Redesigning a minibinder for a Budvicia lysozyme inhibitor

The target was a lysozyme inhibitor from Budvicia, possibly one domain of it: MKKLMLGLALVTLVGCNAAKTEKTTTETLIYYQCGNQPLDIRLDKEAQQVSVIIDGNEQHLRQVVSASGAQYSNAYYTFWSKGDSAMILRGTTIILNDCKLVP

The starting minibinder had 87 residues: SNHFKEELKELLEELQEQELYLKNIIERAILERRMIEQEIEDNRDSMSKEELEEKLKELVIVPIIYIVLRIQMIIVKALQEIVKALL

The predicted pose of the binder on its target:
């Protein structure tokens, strides 16, 4: 069967999005305060990914193209930062709002 | 042969995950457009010319992002059907 065609199709769609970036040594910790609730973000700029714990589960979010700010998503969640503000969405529902960067 | 079908099943699972991912970011692009429109409507009288121009540029960018995502979704769904046919 045509392994080249399957491999090519996989690379063009998944390869660009499936960065085989591992849990690397260069993560930046970013802290937000969302009212009374802290939100801790681990940013890997080289992988263009963030890691965040939502409802007790670690989520890995890839950067997506956005018109404003920086957005990181997986199939279920989005972390959206703009300036010193941020929010977390589940689908299109804001589940954590008014997050302010902690100096 | 059975090894090849196992590889096709793994590919199908990856394509289905990509579909869920694309659904999420397509829905978010729709939300982003609405939020930009609402910001303009709420703040039109207080926005500088530069602020308004920046928001209008964002409104041009979001439909482009949406179209690209919709094309990617069409491709992902087409690949799913091809893989299903080979199984």
């Amino acid at each position: 069967m045509k392994k080249l065609m399957l491999g090519l199709a996989l690379v063009t769609l998944v390869g660009c999005n499936a960065a085989k970036t591992e849990k690397t040594t260069t993560e930046t910790l970013i802290y937000y305060q969302c009212g009374n609730q802290p939100l801790d973000i681990r940013l890997d700029k080289e992988a263009q990914q963030v890691s965040v714990i939502i409802d007790g589960n670690e989520q890995h979010l890839r950067q997506v193209v956005s018109a404003s700010g920086a957005q990181y998503s997986n199939a279920y969640y989005t972390f959206w930062s703009k300036g010193d503000s941020a929010m977390i969405l589940r689908g299109t529902t804001i589940i954590l709002n008014d997050c302010k960067l902690v100096p | 042969s059975n090894h090849f079908k196992e590889e096709l099943k793994e590919l199908l699972e990856e394509l289905q995950e990509q579909e869920l991912y694309l659904k999420n970011i397509i829905e978010r692009a729709i939300l982003e457009r609405r939020m930009i429109e609402q910001e303009i409507e709420d703040n039109r009288d207080s926005m500088s010319k530069e602020e308004l121009e920046e928001k209008l540029k964002e409104l041009v960018i979001v439909p482009i992002i949406y179209i690209v995502l919709r094309i990617q979704m069409i491709i992902v769904k087409a690949l799913q059907e091809i893989v299903k046919a080979l199984l």

Each effect reported here was judged from a modelled structure, so structures and outcomes alike were computed rather than measured.

The first candidate, Y21M+E32V, was predicted to diminish binding greatly relative to the baseline, the best design so far and here the starting one. Both positions lay in the binder's first helix. Y21 had rested against target R62, V64, S73 and N74, while E32 had packed against A67 and W80 and hydrogen-bonded to Q71 and the backbone of A67 and S68. The candidate could not be placed reliably on the target. Methionine lacks the flat ring and valine cannot make those bonds, so either loss could have been responsible.

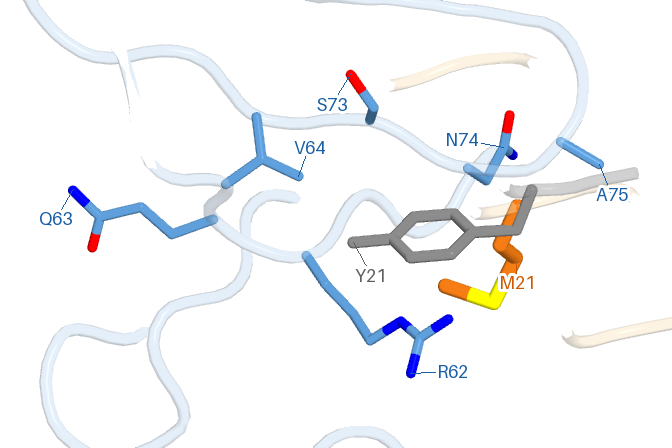
Y21M laid onto the earlier pose near target R62, V64, S73 and N74, with the old side chain gray, the new one orange and target residues blue. The close-ups each come from a single predicted structure, whose polar contacts are dashed; the description keeps to bonds found in a majority of the models.

E17Q+L20F, in the same helix, was also predicted to diminish binding severely. E17 had only grazed target A75, and L20 had grazed A75 and Y76. The model settled on no dependable arrangement, a result that such light contacts did not explain.

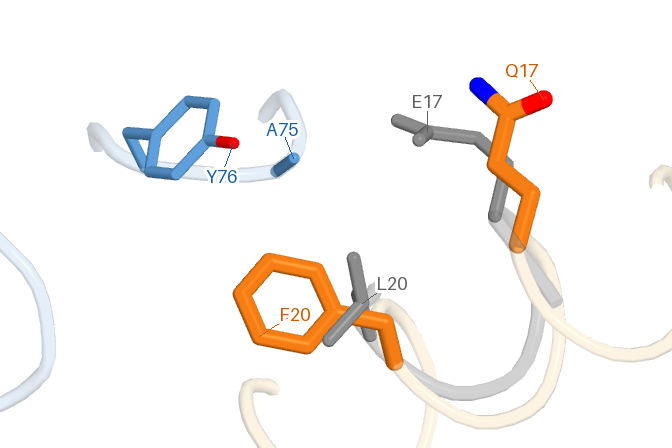
L20F and E17Q beside target A75 and Y76.

K5R left predicted binding essentially unchanged. It exchanged one positive side chain for another near the start of the first helix, where neither made lasting contact with the target. The baseline was retained.

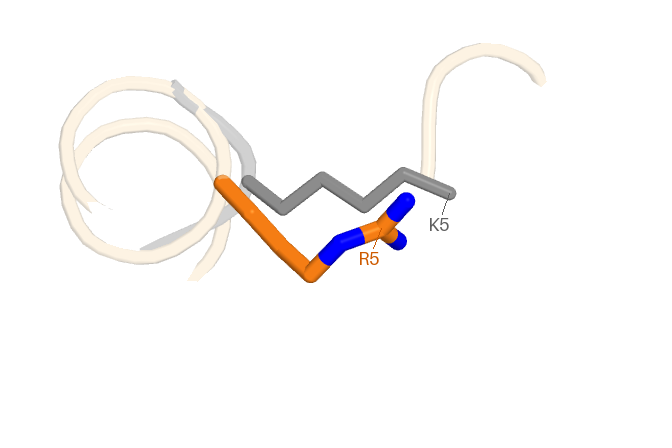
K5R, with no target residue close enough to show.

N24L was predicted to diminish binding sharply. In the first helix, N24 had hydrogen-bonded to the backbone of target N74 and lain against A75; with leucine, the binder's position became uncertain. Leucine is similar in size but has no polar group, which suggested that this target loop needed a partner for its backbone.

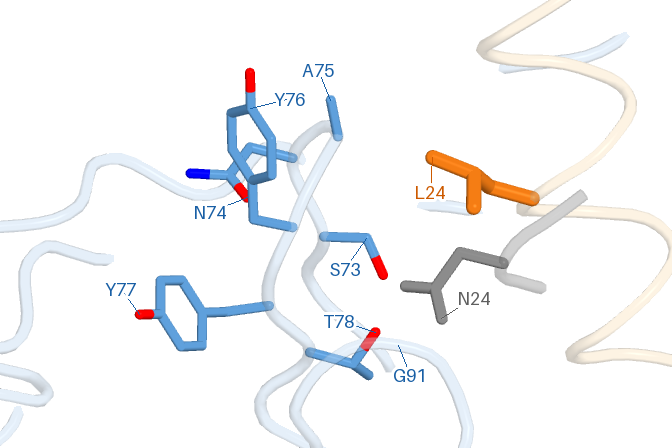
N24L near target S73, N74, A75 and Y76.

V60E+L69N was predicted to boost binding and became the baseline. Neither of these second-helix positions touched the target consistently, before or after, so contacts did not explain the gain. Making two hydrophobic side chains polar may have affected the binder's own fold or surface.

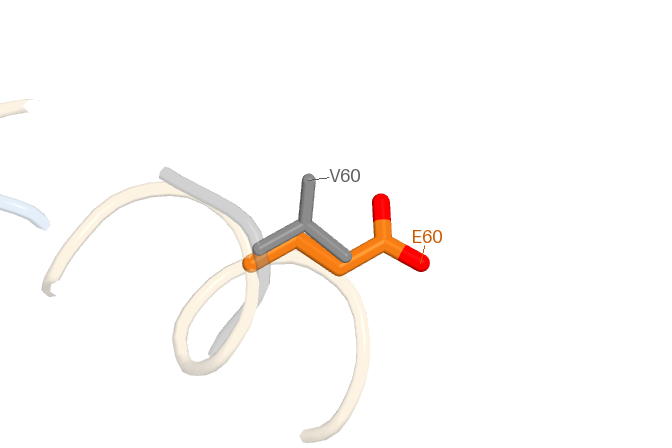
V60E, with no target residue within drawing range.

A large drop in predicted binding followed M35H+E58Y. M35, in the first helix, had packed against target W80, and E58, in the second, against A67. The candidate had no reliable placement. Histidine may have fitted the tryptophan less well than flexible methionine, or tyrosine may have crowded the loop, but the pair did not separate these possibilities.

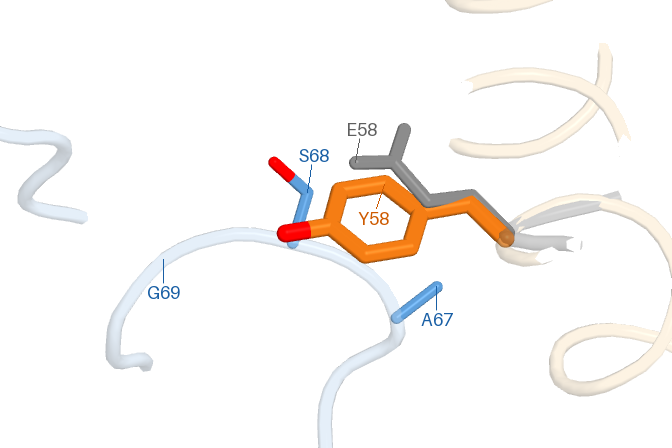
E58Y laid onto the earlier pose beside target A67, S68 and G69.

E41R made little difference to predicted binding and was not kept. Although it reversed a charge in the first helix, neither side chain engaged the target.

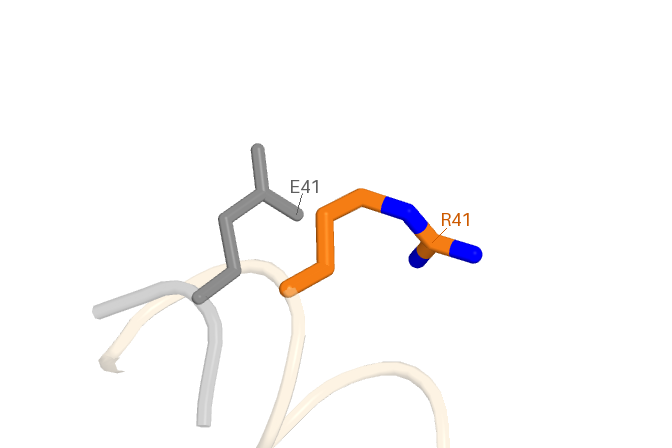
E41R, with no target residue near enough to appear.

With L79I, predicted binding again stayed about level, and the baseline stood. Leucine at this second-helix position had made no persistent target contact. Isoleucine met L8 and A9 in the target's hydrophobic N-terminal stretch, while binder I65 lost its contact with target A67. New contacts outside the main site thus brought no net benefit.

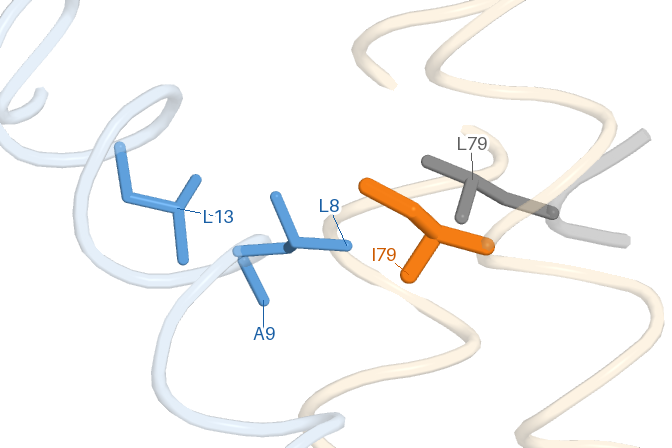
L79I with target L8, A9 and L13.

F4Y+I65F was predicted to diminish binding. Position 4, in the first helix, stayed clear of the target. In the second helix, I65 had covered target V65, S66 and A67, whereas phenylalanine reached only V65 and S66; binder M35 gained a contact with target M87. The rigid ring may have followed the loop less well than isoleucine, although F4Y could also have contributed.

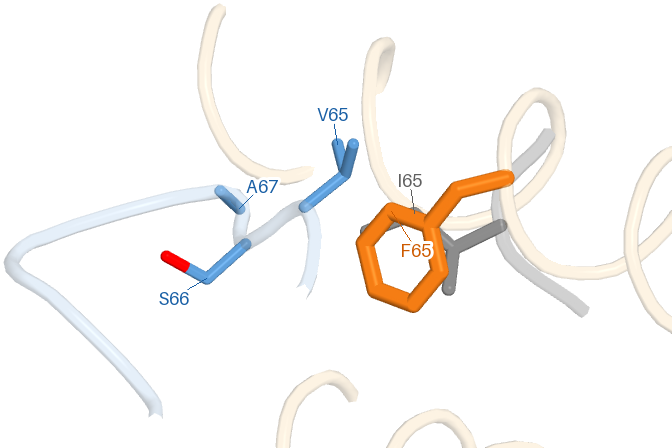
I65F against target V65, S66 and A67.

Q18E+L20A had no appreciable effect on predicted binding. In the first helix, Q18 had lacked a regular partner, and glutamate formed a salt bridge with target R62. Shortening L20 preserved a faint contact with A75 but removed the one with Y76. Either both effects were small or they cancelled, and the pair was set aside.

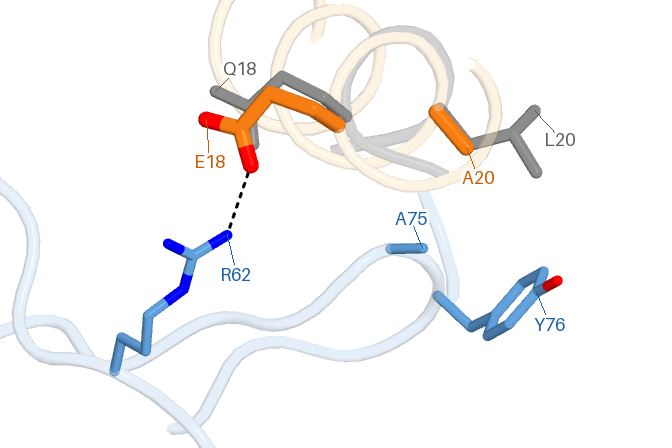
Q18E and L20A with target R62, A75 and Y76.

E32Q+I65A was predicted to diminish binding greatly. Both residues had held the same target loop: E32 by bonding to the backbone of A67 and S68, and I65 by packing along V65 to A67. No trustworthy arrangement emerged for the candidate. Glutamine removed a charge and alanine removed most of a hydrophobic side chain, and either could have loosened the hold.

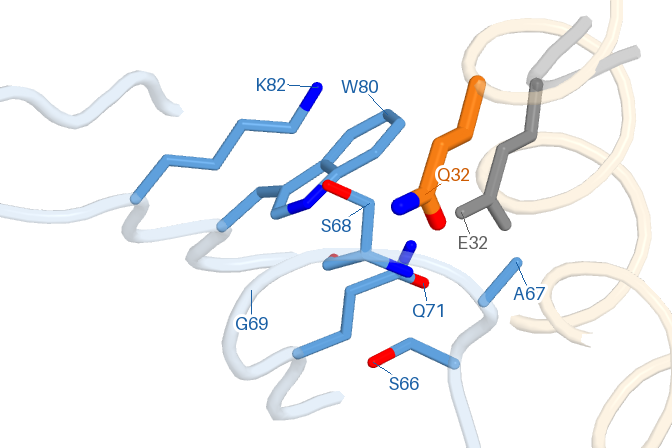
E32Q laid onto the earlier pose near target A67, S68, Q71 and W80.

For L8F+E58L, the prediction was diminished binding. Binder position 8, in the first helix, remained away from the target. Leucine at 58 kept glutamate's contact with target A67 and added S68, and binder E32 gained a hydrogen bond to S68. These additions did not explain the decline, which might have reflected the lost charge at 58 or a bulkier residue at 8 disturbing the fold.

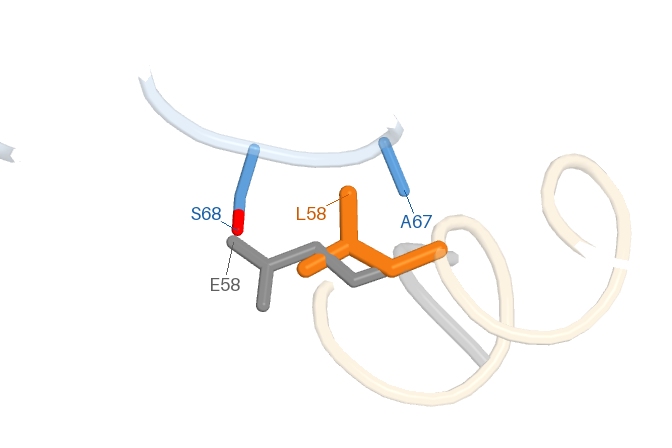
E58L next to target A67 and S68.

L79T scarcely altered predicted binding and was not adopted. Threonine brushed target L13, where leucine had had no steady partner. Together with L79I, this suggested that position 79 mattered little to the interface.

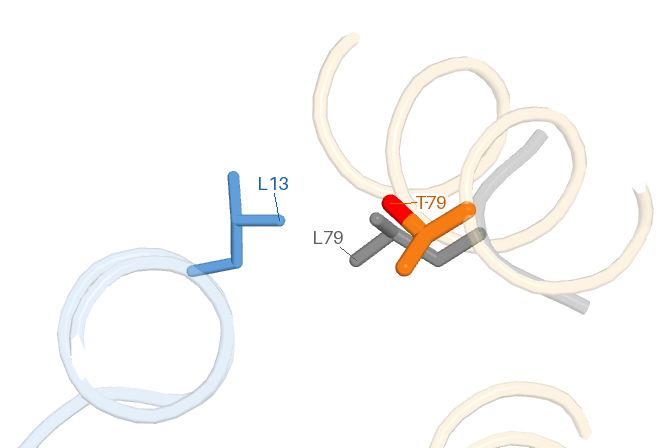
L79T near target L13.

Q18E+Y21F was predicted to boost binding and became the new baseline. The binder shifted on the target, and E18 again formed a salt bridge with R62. Y21 had been touching target V64, S73 and N74, and phenylalanine contacted these plus R62. Losing the hydroxyl may have let the ring settle better against valine and the nonpolar stem of arginine. Since Q18E had brought no gain alongside L20A, Y21F seemed the likelier cause, though it was not tested alone.

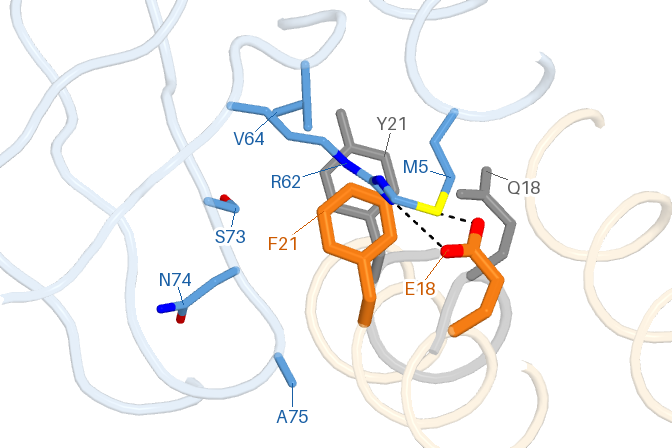
Y21F and Q18E with target R62, V64, S73 and N74.

F21D was predicted to diminish binding drastically. Aspartate gave up the ring's packing and only skimmed target N74 and A75. The binder moved, E18 lost its salt bridge, and N24 switched its backbone bond from target N74 to A75. New contacts from binder E27 to target T92 and from binder R28 to target L89 did not compensate. A short, charged side chain apparently could not cover the patch around V64.

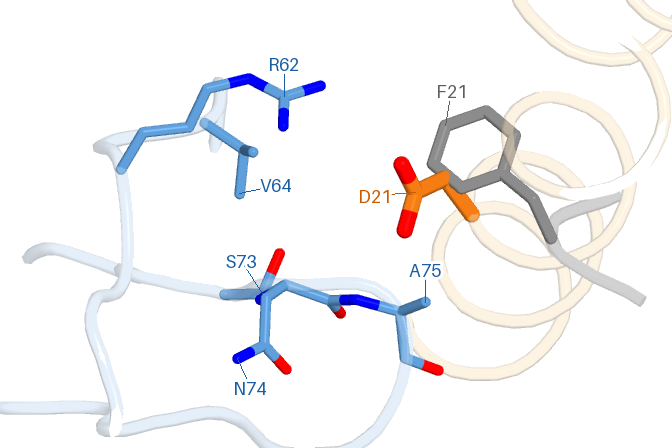
F21D near target R62, V64, S73, N74 and A75.

R28M, in the first helix, was predicted to boost binding and was carried forward. Arginine had hydrogen-bonded to target Q71, S73 and T78 and packed against Q71 and T78. Methionine surrendered those bonds but lay against T78, W80 and L89. This partly hydrophobic strand surface probably suited a flexible nonpolar side chain better than a charged one, which is costly to remove from water.

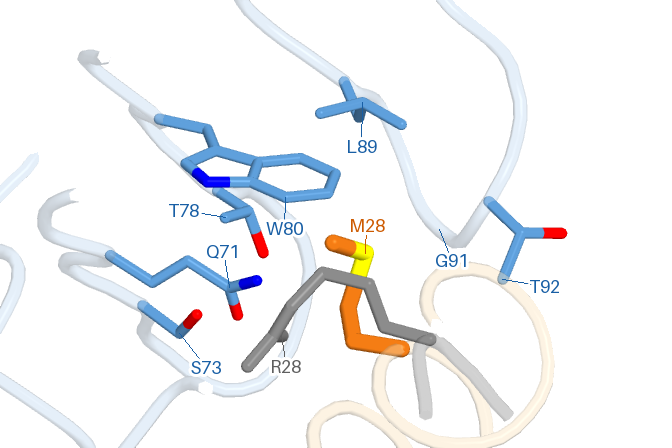
R28M among target Q71, S73, T78, W80 and L89.

E27R+E32Q produced no clear change in predicted binding and was not kept. First-helix position 27 grazed target T92 with either charge. Glutamine at 32 retained the packing on A67 and W80 and the bonds to Q71 and the A67 backbone, while exchanging bonds to S68 for one to S66. Binder L20 and F21 picked up target Y76 and A75, respectively, and M28 lost W80. Position 32 thus seemed to need hydrogen bonding more than charge. That cast suspicion on I65A in the earlier E32Q+I65A, although the baselines differed.

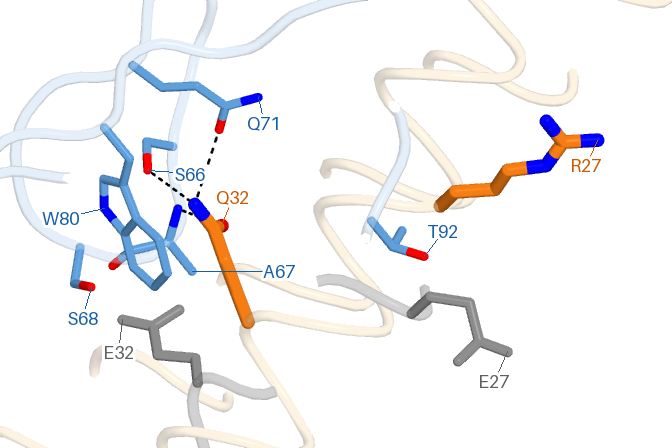
E32Q and E27R with target S66, A67, S68, Q71, W80 and T92.

Reverting position 18 with E18Q left predicted binding about the same, so E18 stayed. Glutamine replaced the salt bridge to target R62 with a hydrogen bond and also touched target V14. The charge pair therefore appeared dispensable, supporting Y21F as the main source of the earlier gain.

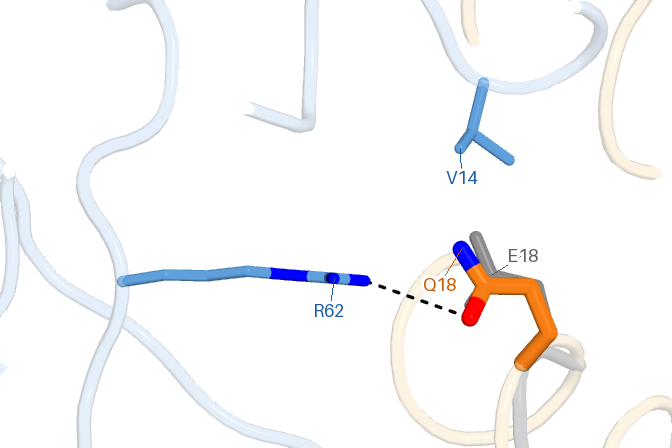
E18Q with target V14 and R62, the old binder laid onto the new pose.

The best design carried Q18E+Y21F+R28M+V60E+L69N. It was predicted to boost binding greatly over the starting design, and its interface was modelled with confidence.

Its sequence was: SNHFKEELKELLEELQEEELFLKNIIEMAILERRMIEQEIEDNRDSMSKEELEEKLKELEIVPIIYIVNRIQMIIVKALQEIVKALL

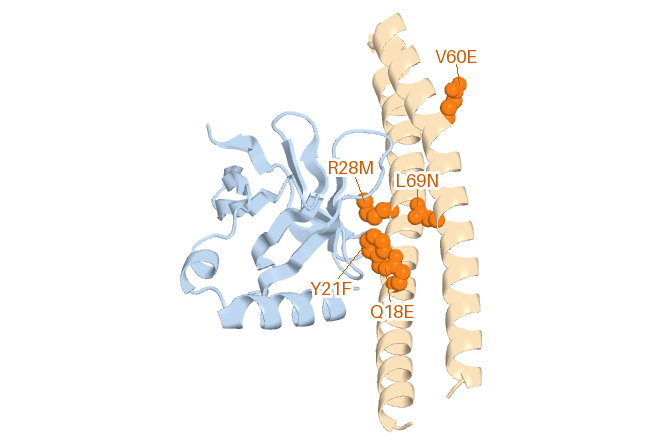
The final complex, with the target pale blue, the binder pale orange and side chains that differ from the start as orange spheres.

Overall, the predictions favored a first helix presenting two nonpolar side chains: an aromatic ring at 21, preferably phenylalanine, against target R62, V64, S73 and N74, and methionine at 28 against T78, W80 and L89. They favored hydrogen-bonding partners for the target's loop backbone, namely asparagine at 24 for N74 and glutamate or glutamine at 32 for A67. Binder I25, L31 and I61, which were never varied, added packing on target V64, T92 and A67, respectively.

On evidence from paired replacements only, the predictions also favored keeping M35 against target W80, keeping E58 and I65 along the V65 to S68 loop, and placing polar residues at 60 and 69, away from the interface. The clearest things to avoid were aspartate at 21 and leucine at 24. A salt bridge to R62 or extra contacts with the target's N-terminal stretch offered no evident predicted advantage.